User: A tryptophan flanked by small side chains lies on the strands of my target site. The target is a membrane-binding protein from Flavobacterium, possibly just one domain of it.

Target sequence: MKKYIMIAAVLISSVVMAQNKQPKLEAVGDMVKVTYLHDNGQVQQQGYYKNGKLEGQWVSFDDKGNKVAVAEYNNGQKVGTWLHWNEAAISQVSYSNNRIASVRNIKKDNLVNVD

Starting minibinder: QSEEEKRLRMFLRMLKAIIRQYKEGKLTKKEFRRLVEALVEMKQSGNGFYHPFNPRAELEEALQ

Folding the sequences together gives this model.
């Protein structure tokens, strides 16, 4: 059942899709590391899946290679402290199993003198 | 485009990536099979698959 469905999907994909910047997938222990690329070949997003669900750290980049976000998942749920970079500030969003626990915006000028 | 079409399109993109890696000799037969099986599990889980995360949208939601 599952094997023949996968083989058919592979054949269809080989005929239909001709895209230059395909994601890269790597087996890492019991996880799969996925790297998505911008059109210019720079990393767009990178992270892990475990048992088909988002797992661990996920990082997003702009097309110049600068981090724009760092996220964390556990078993597909948003957890931990997420960081978002923009031109003027870093935003921190803390999650407890998909629920927002706190939000903090920190102007980058304030970060020069403070941990 | 429907959510189902978006999921199918991403599935096919990832499947093509696995096939390409195998054709280029970057994967053993065992690794190829494992990645295809993992991709199917990712599609079946429903969440986050075709759109792993959108940092701008996530921040906008949190700031509301």
């Amino acid at each position: 059942m599952k094997k023949y469905i996968m083989i058919a999907a592979v054949l269809i994909s080989s005929v239909v899709m001709a895209q230059n910047k395909q994601p890269k997938l790597e087996a890492v222990g019991d996880m799969v590391k996925v790297t998505y690329l911008h059109d210019n070949g720079q990393v767009q997003q990178q992270g892990y899946y475990k048992n088909g669900k988002l797992e661990g750290q996920w990082v997003s980049f702009d097309d110049k290679g600068n981090k724009v976000a760092v996220a964390e998942y556990n078993n597909g749920q948003k957890v931990g402290t997420w960081l978002h970079w923009n031109e003027a500030a870093i935003s921190q969003v803390s999650y407890s199993n998909n629920r927002i626990a706190s939000v903090r915006n920190i102007k980058k000028d304030n970060l020069v003198n403070v941990d | 485009q429907s959510e189902e079409e978006k999921r199918l399109r991403m599935f096919l993109r990832m499947l093509k990536a696995i096939i390409r890696q195998y054709k280029e000799g970057k994967l053993t037969k065992k690794e190829f099979r494992r990645l295809v099986e993992a991709l199917v599990e990712m599609k079946q889980s429903g969440n986050g698959f075709y759109h792993p995360f959108n940092p701008r949208a996530e921040l906008e939601e949190a700031l509301q």

How do they meet?

Expert: Every structure and binding effect here comes from computation, not measurement. The binder's first two helices lie around target Pro23, Leu25, Val32 and Tyr49. A loop sets binder Pro52 and Phe53 against that tryptophan, target Trp58, and the third helix reaches target Trp82, His84 and Val93.

User: One binder variant has isoleucine in place of Leu12 and leucine in place of Phe53. Does it bind more poorly, as my colleague thinks?

Expert: No, predicted binding is comparable, so the starting design remains the current lead. Neither side chain at first-helix position 12 steadily touches the target. Leu53 keeps the backbone hydrogen bond to target Gln45 and trades the ring's broad packing for target Ala71 and Trp82, which may compensate.

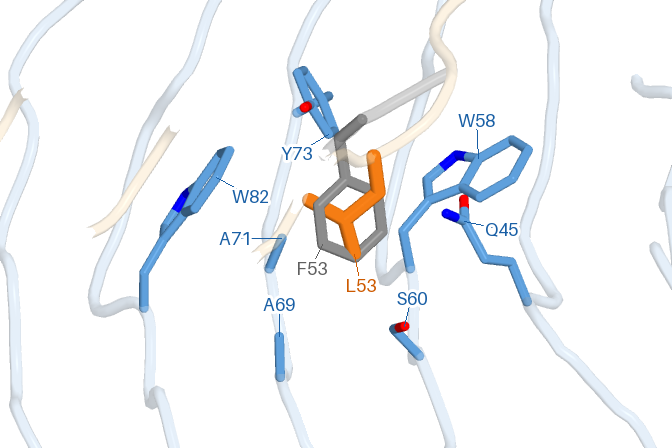
Leucine (orange) in place of Phe53 (gray), with target residues including Gln45, Ala71 and Trp82 in blue. Dashes in these pictures mark polar contacts in a single prediction; the text goes by what most predictions agree on, which may be fewer bonds.

User: Do serine in place of Met42 and threonine in place of Leu63 disrupt association?

Expert: Yes, modelled association weakens. Second-helix Met42 rests against target Tyr49 and Gly52, whereas serine only grazes Gly52, probably being too short. Third-helix position 63 makes marginal contact either way.

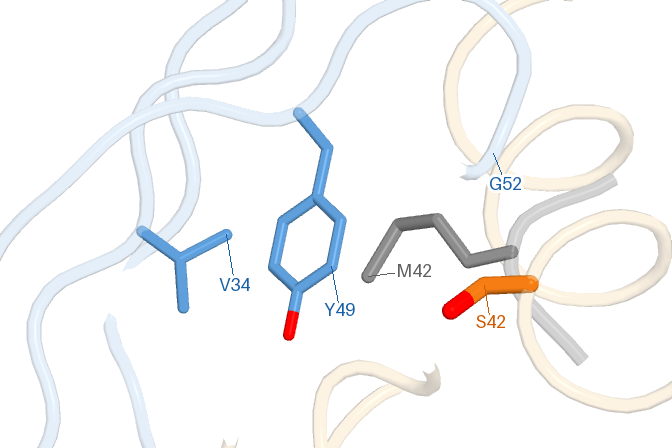
Serine in place of Met42, with target Val34, Tyr49 and Gly52.

User: Summarise the effect of lysine in place of Glu41 and serine in place of His51.

Expert: Enhanced predicted binding, making this the current lead. Second-helix Lys41 lies against target Asn51, which glutamate only brushes. In the loop, Ser51 just reaches target Gln45, while histidine has no steady partner. Either replacement could be responsible.

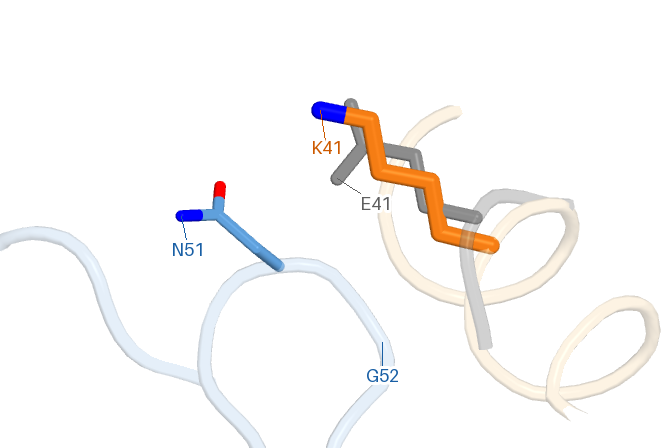
Lysine in place of Glu41, with target Asn51 and Gly52.

User: Suppose glutamate goes in place of both Ala38 and Leu39. Is that an upgrade?

Expert: No, a large predicted downgrade. Second-helix position 38 exchanges packing on target Val32 for a hydrogen bond to the target's Gly52 backbone, while position 39 stays out of contact. The binder shifts, and its Leu35 leaves target Leu25, Glu26 and Ala27. Charge probably suits this nonpolar patch poorly.

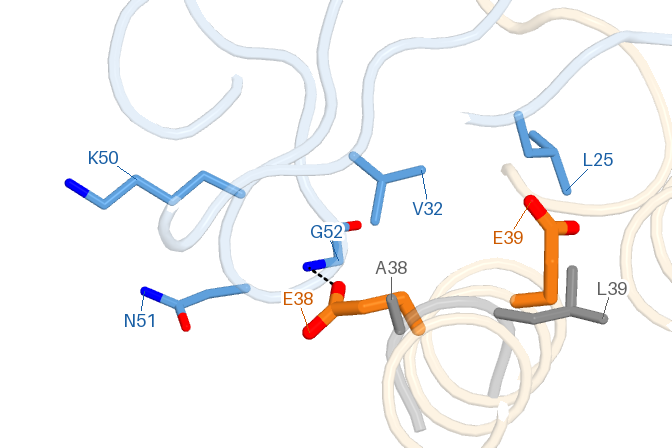
Glutamates in place of Ala38 and Leu39, with target Leu25, Val32 and Gly52.

User: Does tyrosine in place of Phe53, with isoleucine in place of Pro55, gain affinity?

Expert: No, computed affinity falls. In a shifted pose, Tyr53 merely skims target Gln45, and third-helix Ile55 takes over much of phenylalanine's surface, including target Trp58 and Ala71. The added hydroxyl may fit badly there.

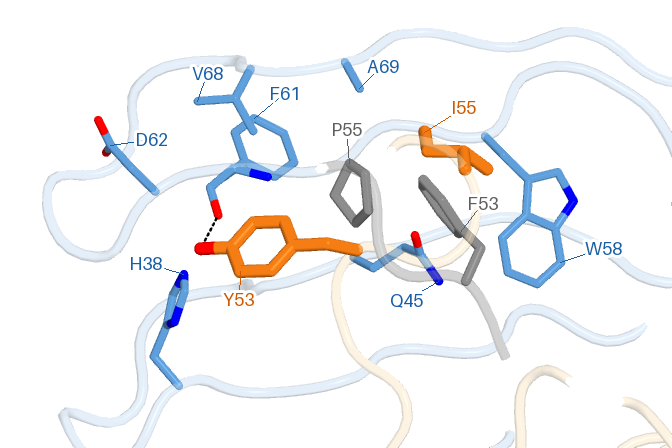
Tyrosine and isoleucine in place of Phe53 and Pro55, with target Gln45 and Trp58, the old binder overlaid on the new pose.

User: Take glutamine in place of Arg20, tyrosine in place of Leu39 and isoleucine in place of Tyr50. Is binding poorer or stronger?

Expert: Far poorer, by prediction. First-helix position 20 loses target Gln19, Tyr39 picks up target Leu25, and loop position 50 stays marginal. The binder moves, separating its Met10 from target Tyr36. No single replacement can be blamed.

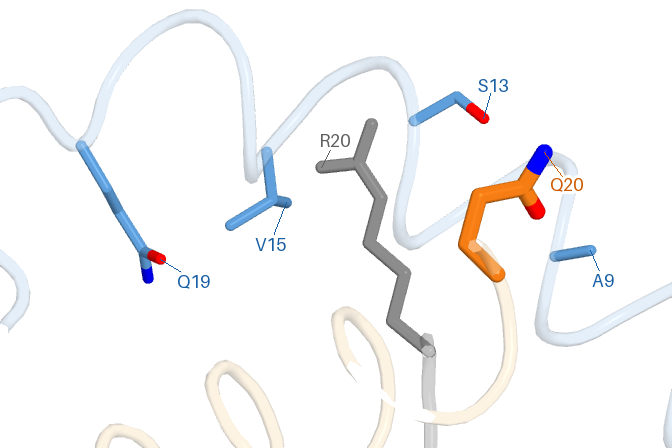
Glutamine in place of Arg20, with target Val15 and Gln19.

User: Do valine in place of Ala17, leucine in place of Pro52 and arginine in place of Leu63 disturb association?

Expert: Yes, severely in the model. Val17 meets target Gln22 and Arg63 hydrogen-bonds to target Ser91, but Leu52 lacks proline's contact with target Trp58. Proline's ring may both brace the loop and nest against that aromatic face.

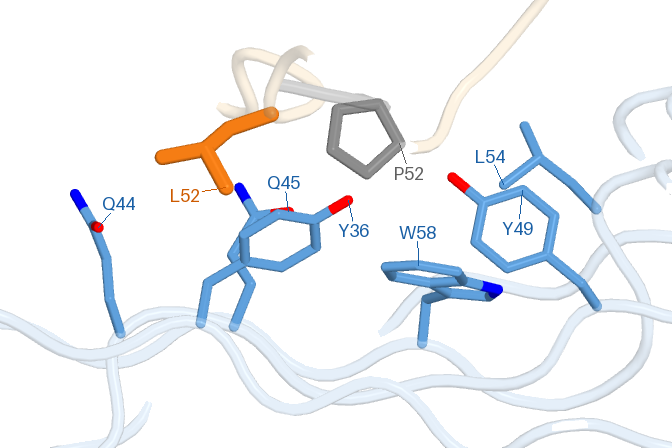
Leucine in place of Pro52, with target Tyr36, Gln45 and Trp58.

User: Sum up isoleucine in place of Pro52 with aspartate in place of Ala62.

Expert: Greatly reduced predicted binding, with no reliable placement of the binder. In the current lead, Pro52 touches target Tyr36, Gln45 and Trp58, and third-helix Ala62 touches target Val93. A loosened loop or a charge beside valine could each be costly.

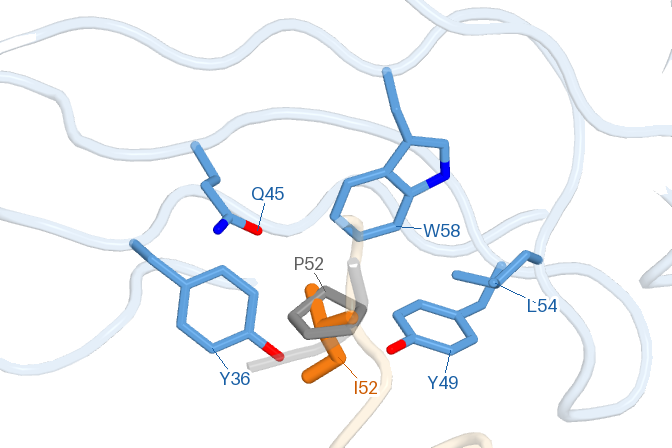
Isoleucine in place of Pro52, with target Tyr36 and Trp58.

User: Would methionine in place of Arg34, threonine in place of Ala38 and phenylalanine in place of Leu59 be an upgrade?

Expert: Yes, a predicted upgrade, and it becomes the current lead. Where arginine grazes target Gly29, second-helix Met34 covers target Ala27, Asp30 and Val32. Thr38 adds target Leu25 and Tyr49, and third-helix Phe59 adds target Trp82, Leu83 and Val93. Broader nonpolar packing plausibly helps, though the pose also shifts and the credit cannot be divided.

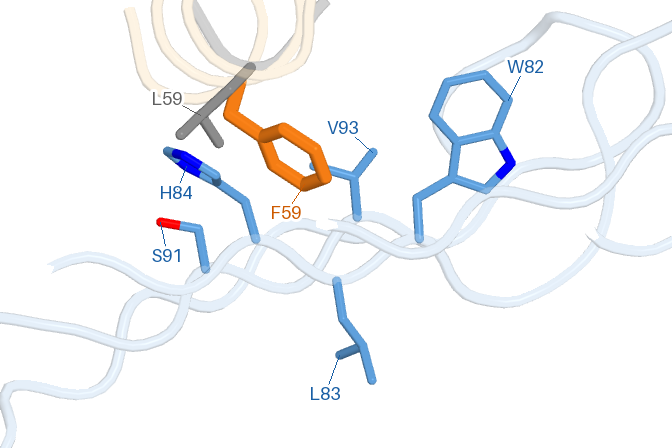
Phenylalanine in place of Leu59, with target Trp82, His84 and Val93.

User: Is arginine in place of Met42, with tyrosine in place of Phe49, an affinity gain?

Expert: No, expected affinity drops sharply, and no dependable pose emerges. In the current lead, Met42 lies among target Pro23, Leu25, Val34, Tyr36 and Tyr49, and loop residue Phe49 meets target Pro23. Burying arginine's charge there is probably unfavorable.

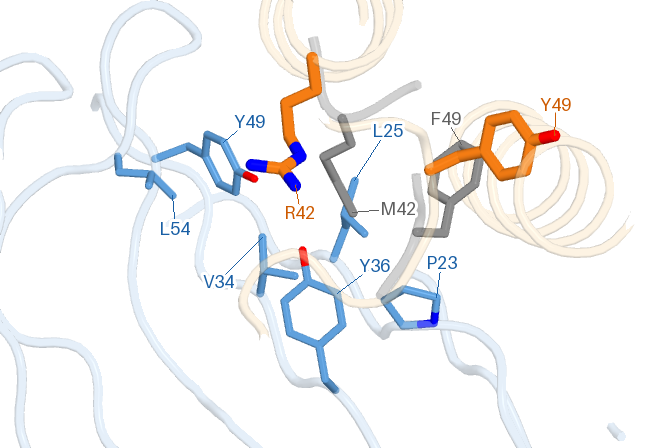
Arginine and tyrosine in place of Met42 and Phe49, overlaid on the earlier pose, with target Pro23, Val34 and Tyr49.

User: With tryptophan in place of Leu35 and leucine in place of Pro52, is binding stronger or poorer?

Expert: Much poorer in the prediction, which leaves the pose uncertain. Tryptophan may be too bulky for Leu35's seat between target Leu25 and Val32, and the loop again lacks the proline that meets target Trp58.

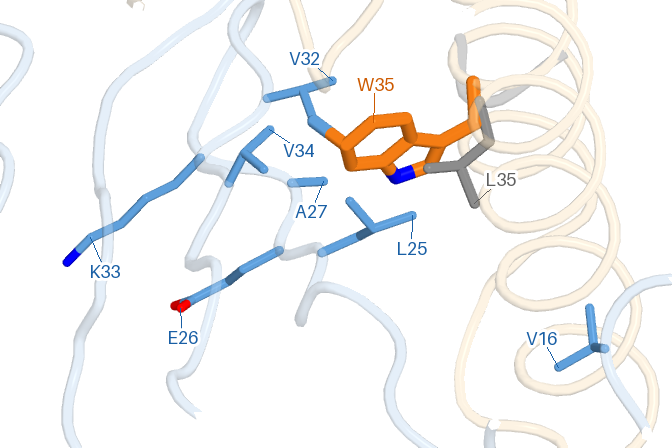
Tryptophan in place of Leu35, with target Leu25, Ala27 and Val32.

User: Do threonine in place of Ala17 and tyrosine in place of Phe49 disrupt association?

Expert: No, predicted association improves, and this becomes the current lead. First-helix Thr17 hydrogen-bonds to target Gln22, which alanine's side chain cannot do. Binder Tyr49 leaves target Pro23 and only brushes target Tyr36, but its loop neighbors Asn47 and Ser51 gain hydrogen bonds to target Tyr49 and Gln45, respectively. These bonds may explain the gain. Tolerance of tyrosine here also points to Arg42 as the earlier problem.

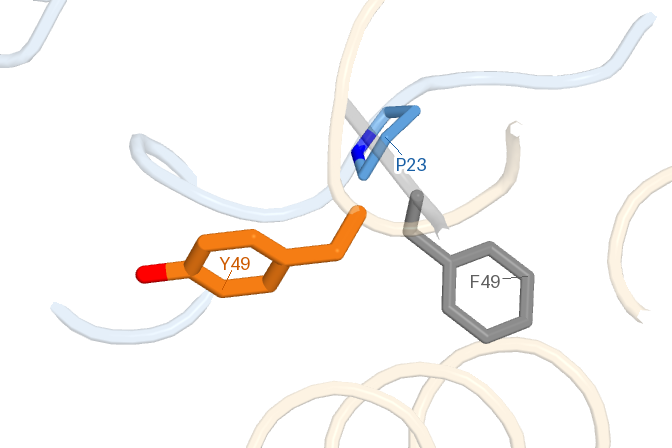
Tyrosine in place of Phe49, with target Pro23.

User: Summarise tryptophan in place of Met34, arginine in place of Thr38 and alanine in place of Pro52.

Expert: Far weaker computed binding, without a trustworthy pose. Met34 and Thr38 both sit against target Val32, where larger residues may crowd, and losing the proline could contribute too.

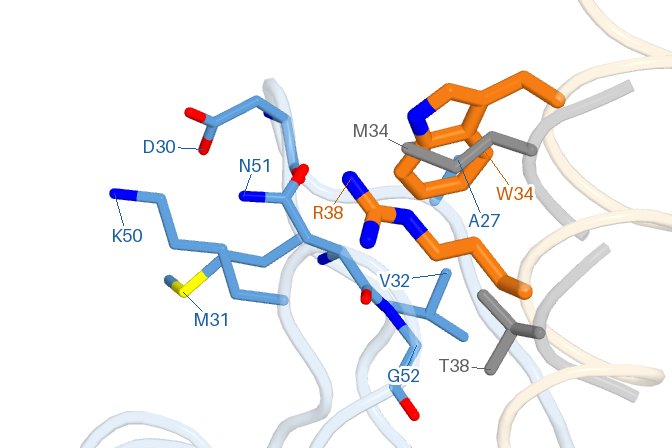
Tryptophan and arginine in place of Met34 and Thr38, overlaid on the earlier pose, with target Ala27 and Val32.

User: Suppose tyrosine goes in place of Phe53 and methionine in place of Leu63. An upgrade?

Expert: No, a modelled downgrade. Met63 gains target Ser91 and Asn105, but Tyr53 loses target Ser60, Ala69 and the backbone hydrogen bond to target Gln45. This again suggests the hydroxyl fits poorly, though neither tyrosine variant isolates it.

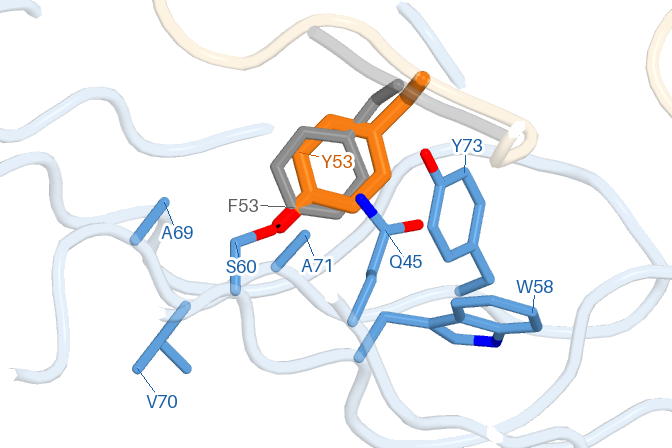
Tyrosine in place of Phe53, with target Gln45, Ser60 and Ala69.

User: Do glutamine in place of Glu31, tyrosine in place of Leu35 and valine in place of Phe53 raise affinity?

Expert: No, predicted affinity falls steeply. On the second helix, Gln31 still meets target Ala27, and Tyr35 adds a hydrogen bond to that residue's backbone. Val53 touches target Trp58 but gives up target Ser60, Ala69 and Trp82. The pose shifts, breaking binder Thr17's hydrogen bond. Too little bulk at 53 or too much at 35 could be responsible.

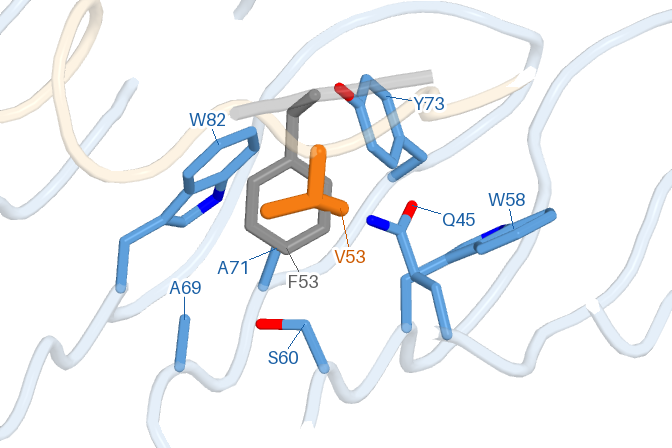
Valine in place of Phe53, with target Trp58, Ala71 and Trp82.

User: Consider methionine in place of Arg20 and lysine in place of Glu58. Does that bind better or more poorly than the current lead?

Expert: More poorly, as modelled. Position 20 has no steady contact either way. Third-helix Glu58 forms a salt bridge with target Lys78 and a hydrogen bond with target Tyr95. Lysine loses both and brings like charges together, the likely cause.

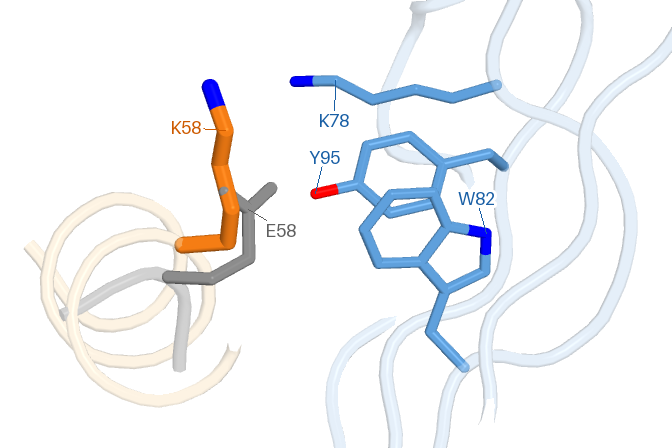
Lysine in place of Glu58, with target Lys78, Trp82 and Tyr95.

User: Do tyrosine in place of Met14 and glutamine in place of Phe59 disrupt association?

Expert: No, predicted association is about the same, so the current lead stays. Gln59 loses target Trp82, Leu83 and Val93 but hydrogen-bonds to target Ser91. First-helix Tyr14 adds target Leu25 and a hydrogen bond to the target's Pro23 backbone. Gains and losses may cancel in the shifted pose.

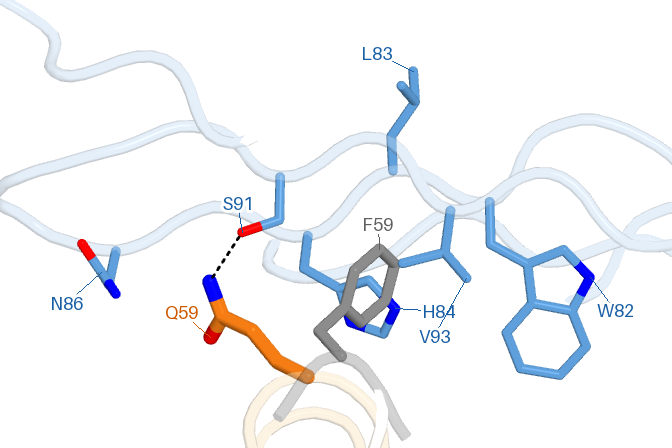
Glutamine in place of Phe59, with target His84 and Ser91.

User: What follows from alanine in place of Gly48 and tyrosine in place of Phe59?

Expert: Reduced predicted binding. Loop position 48 stays peripheral. Tyr59 hydrogen-bonds to target Asn86 but leaves target Trp82, Leu83 and Val93, while binder Asn47 and Glu58 lose hydrogen bonds. Here the lost packing apparently goes uncompensated, though removing glycine may also strain the loop.

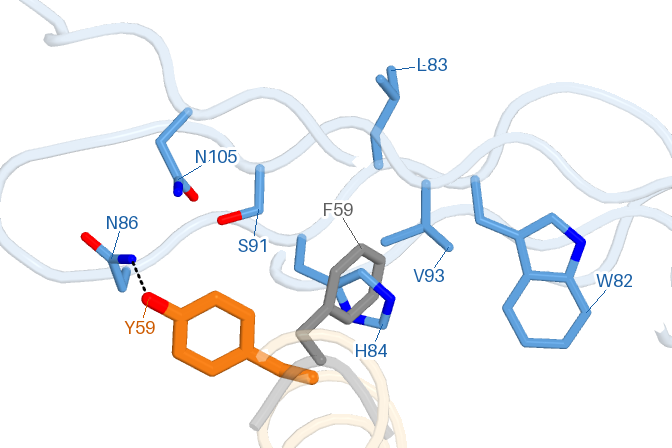
Tyrosine in place of Phe59, with target Trp82, Asn86 and Val93.

User: Would valine in place of Arg13, leucine in place of Met42 and methionine in place of Arg56 be an upgrade?

Expert: No, a predicted downgrade. The two arginines, on the first and third helices, hardly reach the target anyway. Leu42 keeps target Leu25 and Tyr49 but misses target Val34, and binder Thr17 loses its hydrogen bond. Methionine's flexible reach may matter.

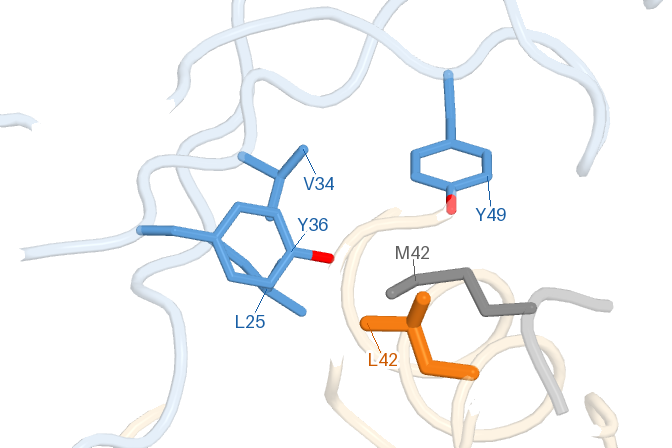
Leucine in place of Met42, with target Leu25, Val34 and Tyr49.

User: Which design comes out best overall?

Expert: The one carrying Thr17, Met34, Thr38, Lys41, Tyr49, Ser51 and Phe59. Its predicted binding is far better than the starting design's, and its interface is confidently modelled.

Final sequence: QSEEEKRLRMFLRMLKTIIRQYKEGKLTKKEFRMLVETLVKMKQSGNGYYSPFNPRAEFEEALQ

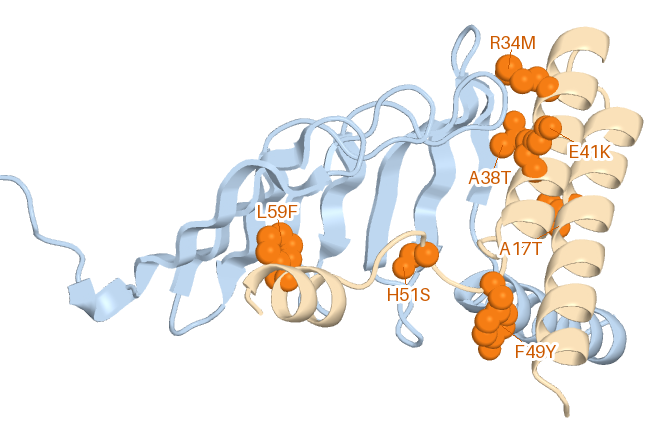
The final complex, with the target pale blue, the binder pale orange and side chains that differ from the start as orange spheres.

User: What does this target want from a binder?

Expert: The predictions favor close nonpolar packing with polar bonds around it, though replacements come in groups, so each preference is an inference. On the second helix, they favor uncharged, moderately sized Met34, Leu35, Thr38 and Met42 over target Leu25, Val32 and Tyr49. In the loop, they favor Pro52 against target Trp58, followed by a sizeable hydrophobic residue at 53, phenylalanine or possibly leucine.

On the third helix, they favor acidic Glu58 facing target Lys78, and Phe59 spanning target Trp82 and Val93, although Gln59 keeps pace when paired with binder Tyr14. Binder Thr17, Asn47 and Ser51 supply hydrogen bonds.

They disfavor variants that remove Pro52, put charge at binder positions 38, 42 or 62, or reverse it at 58. The same goes for shorter side chains at 42, large aromatics at 34 or 35, valine at 53, and tyrosine at 53 or 59.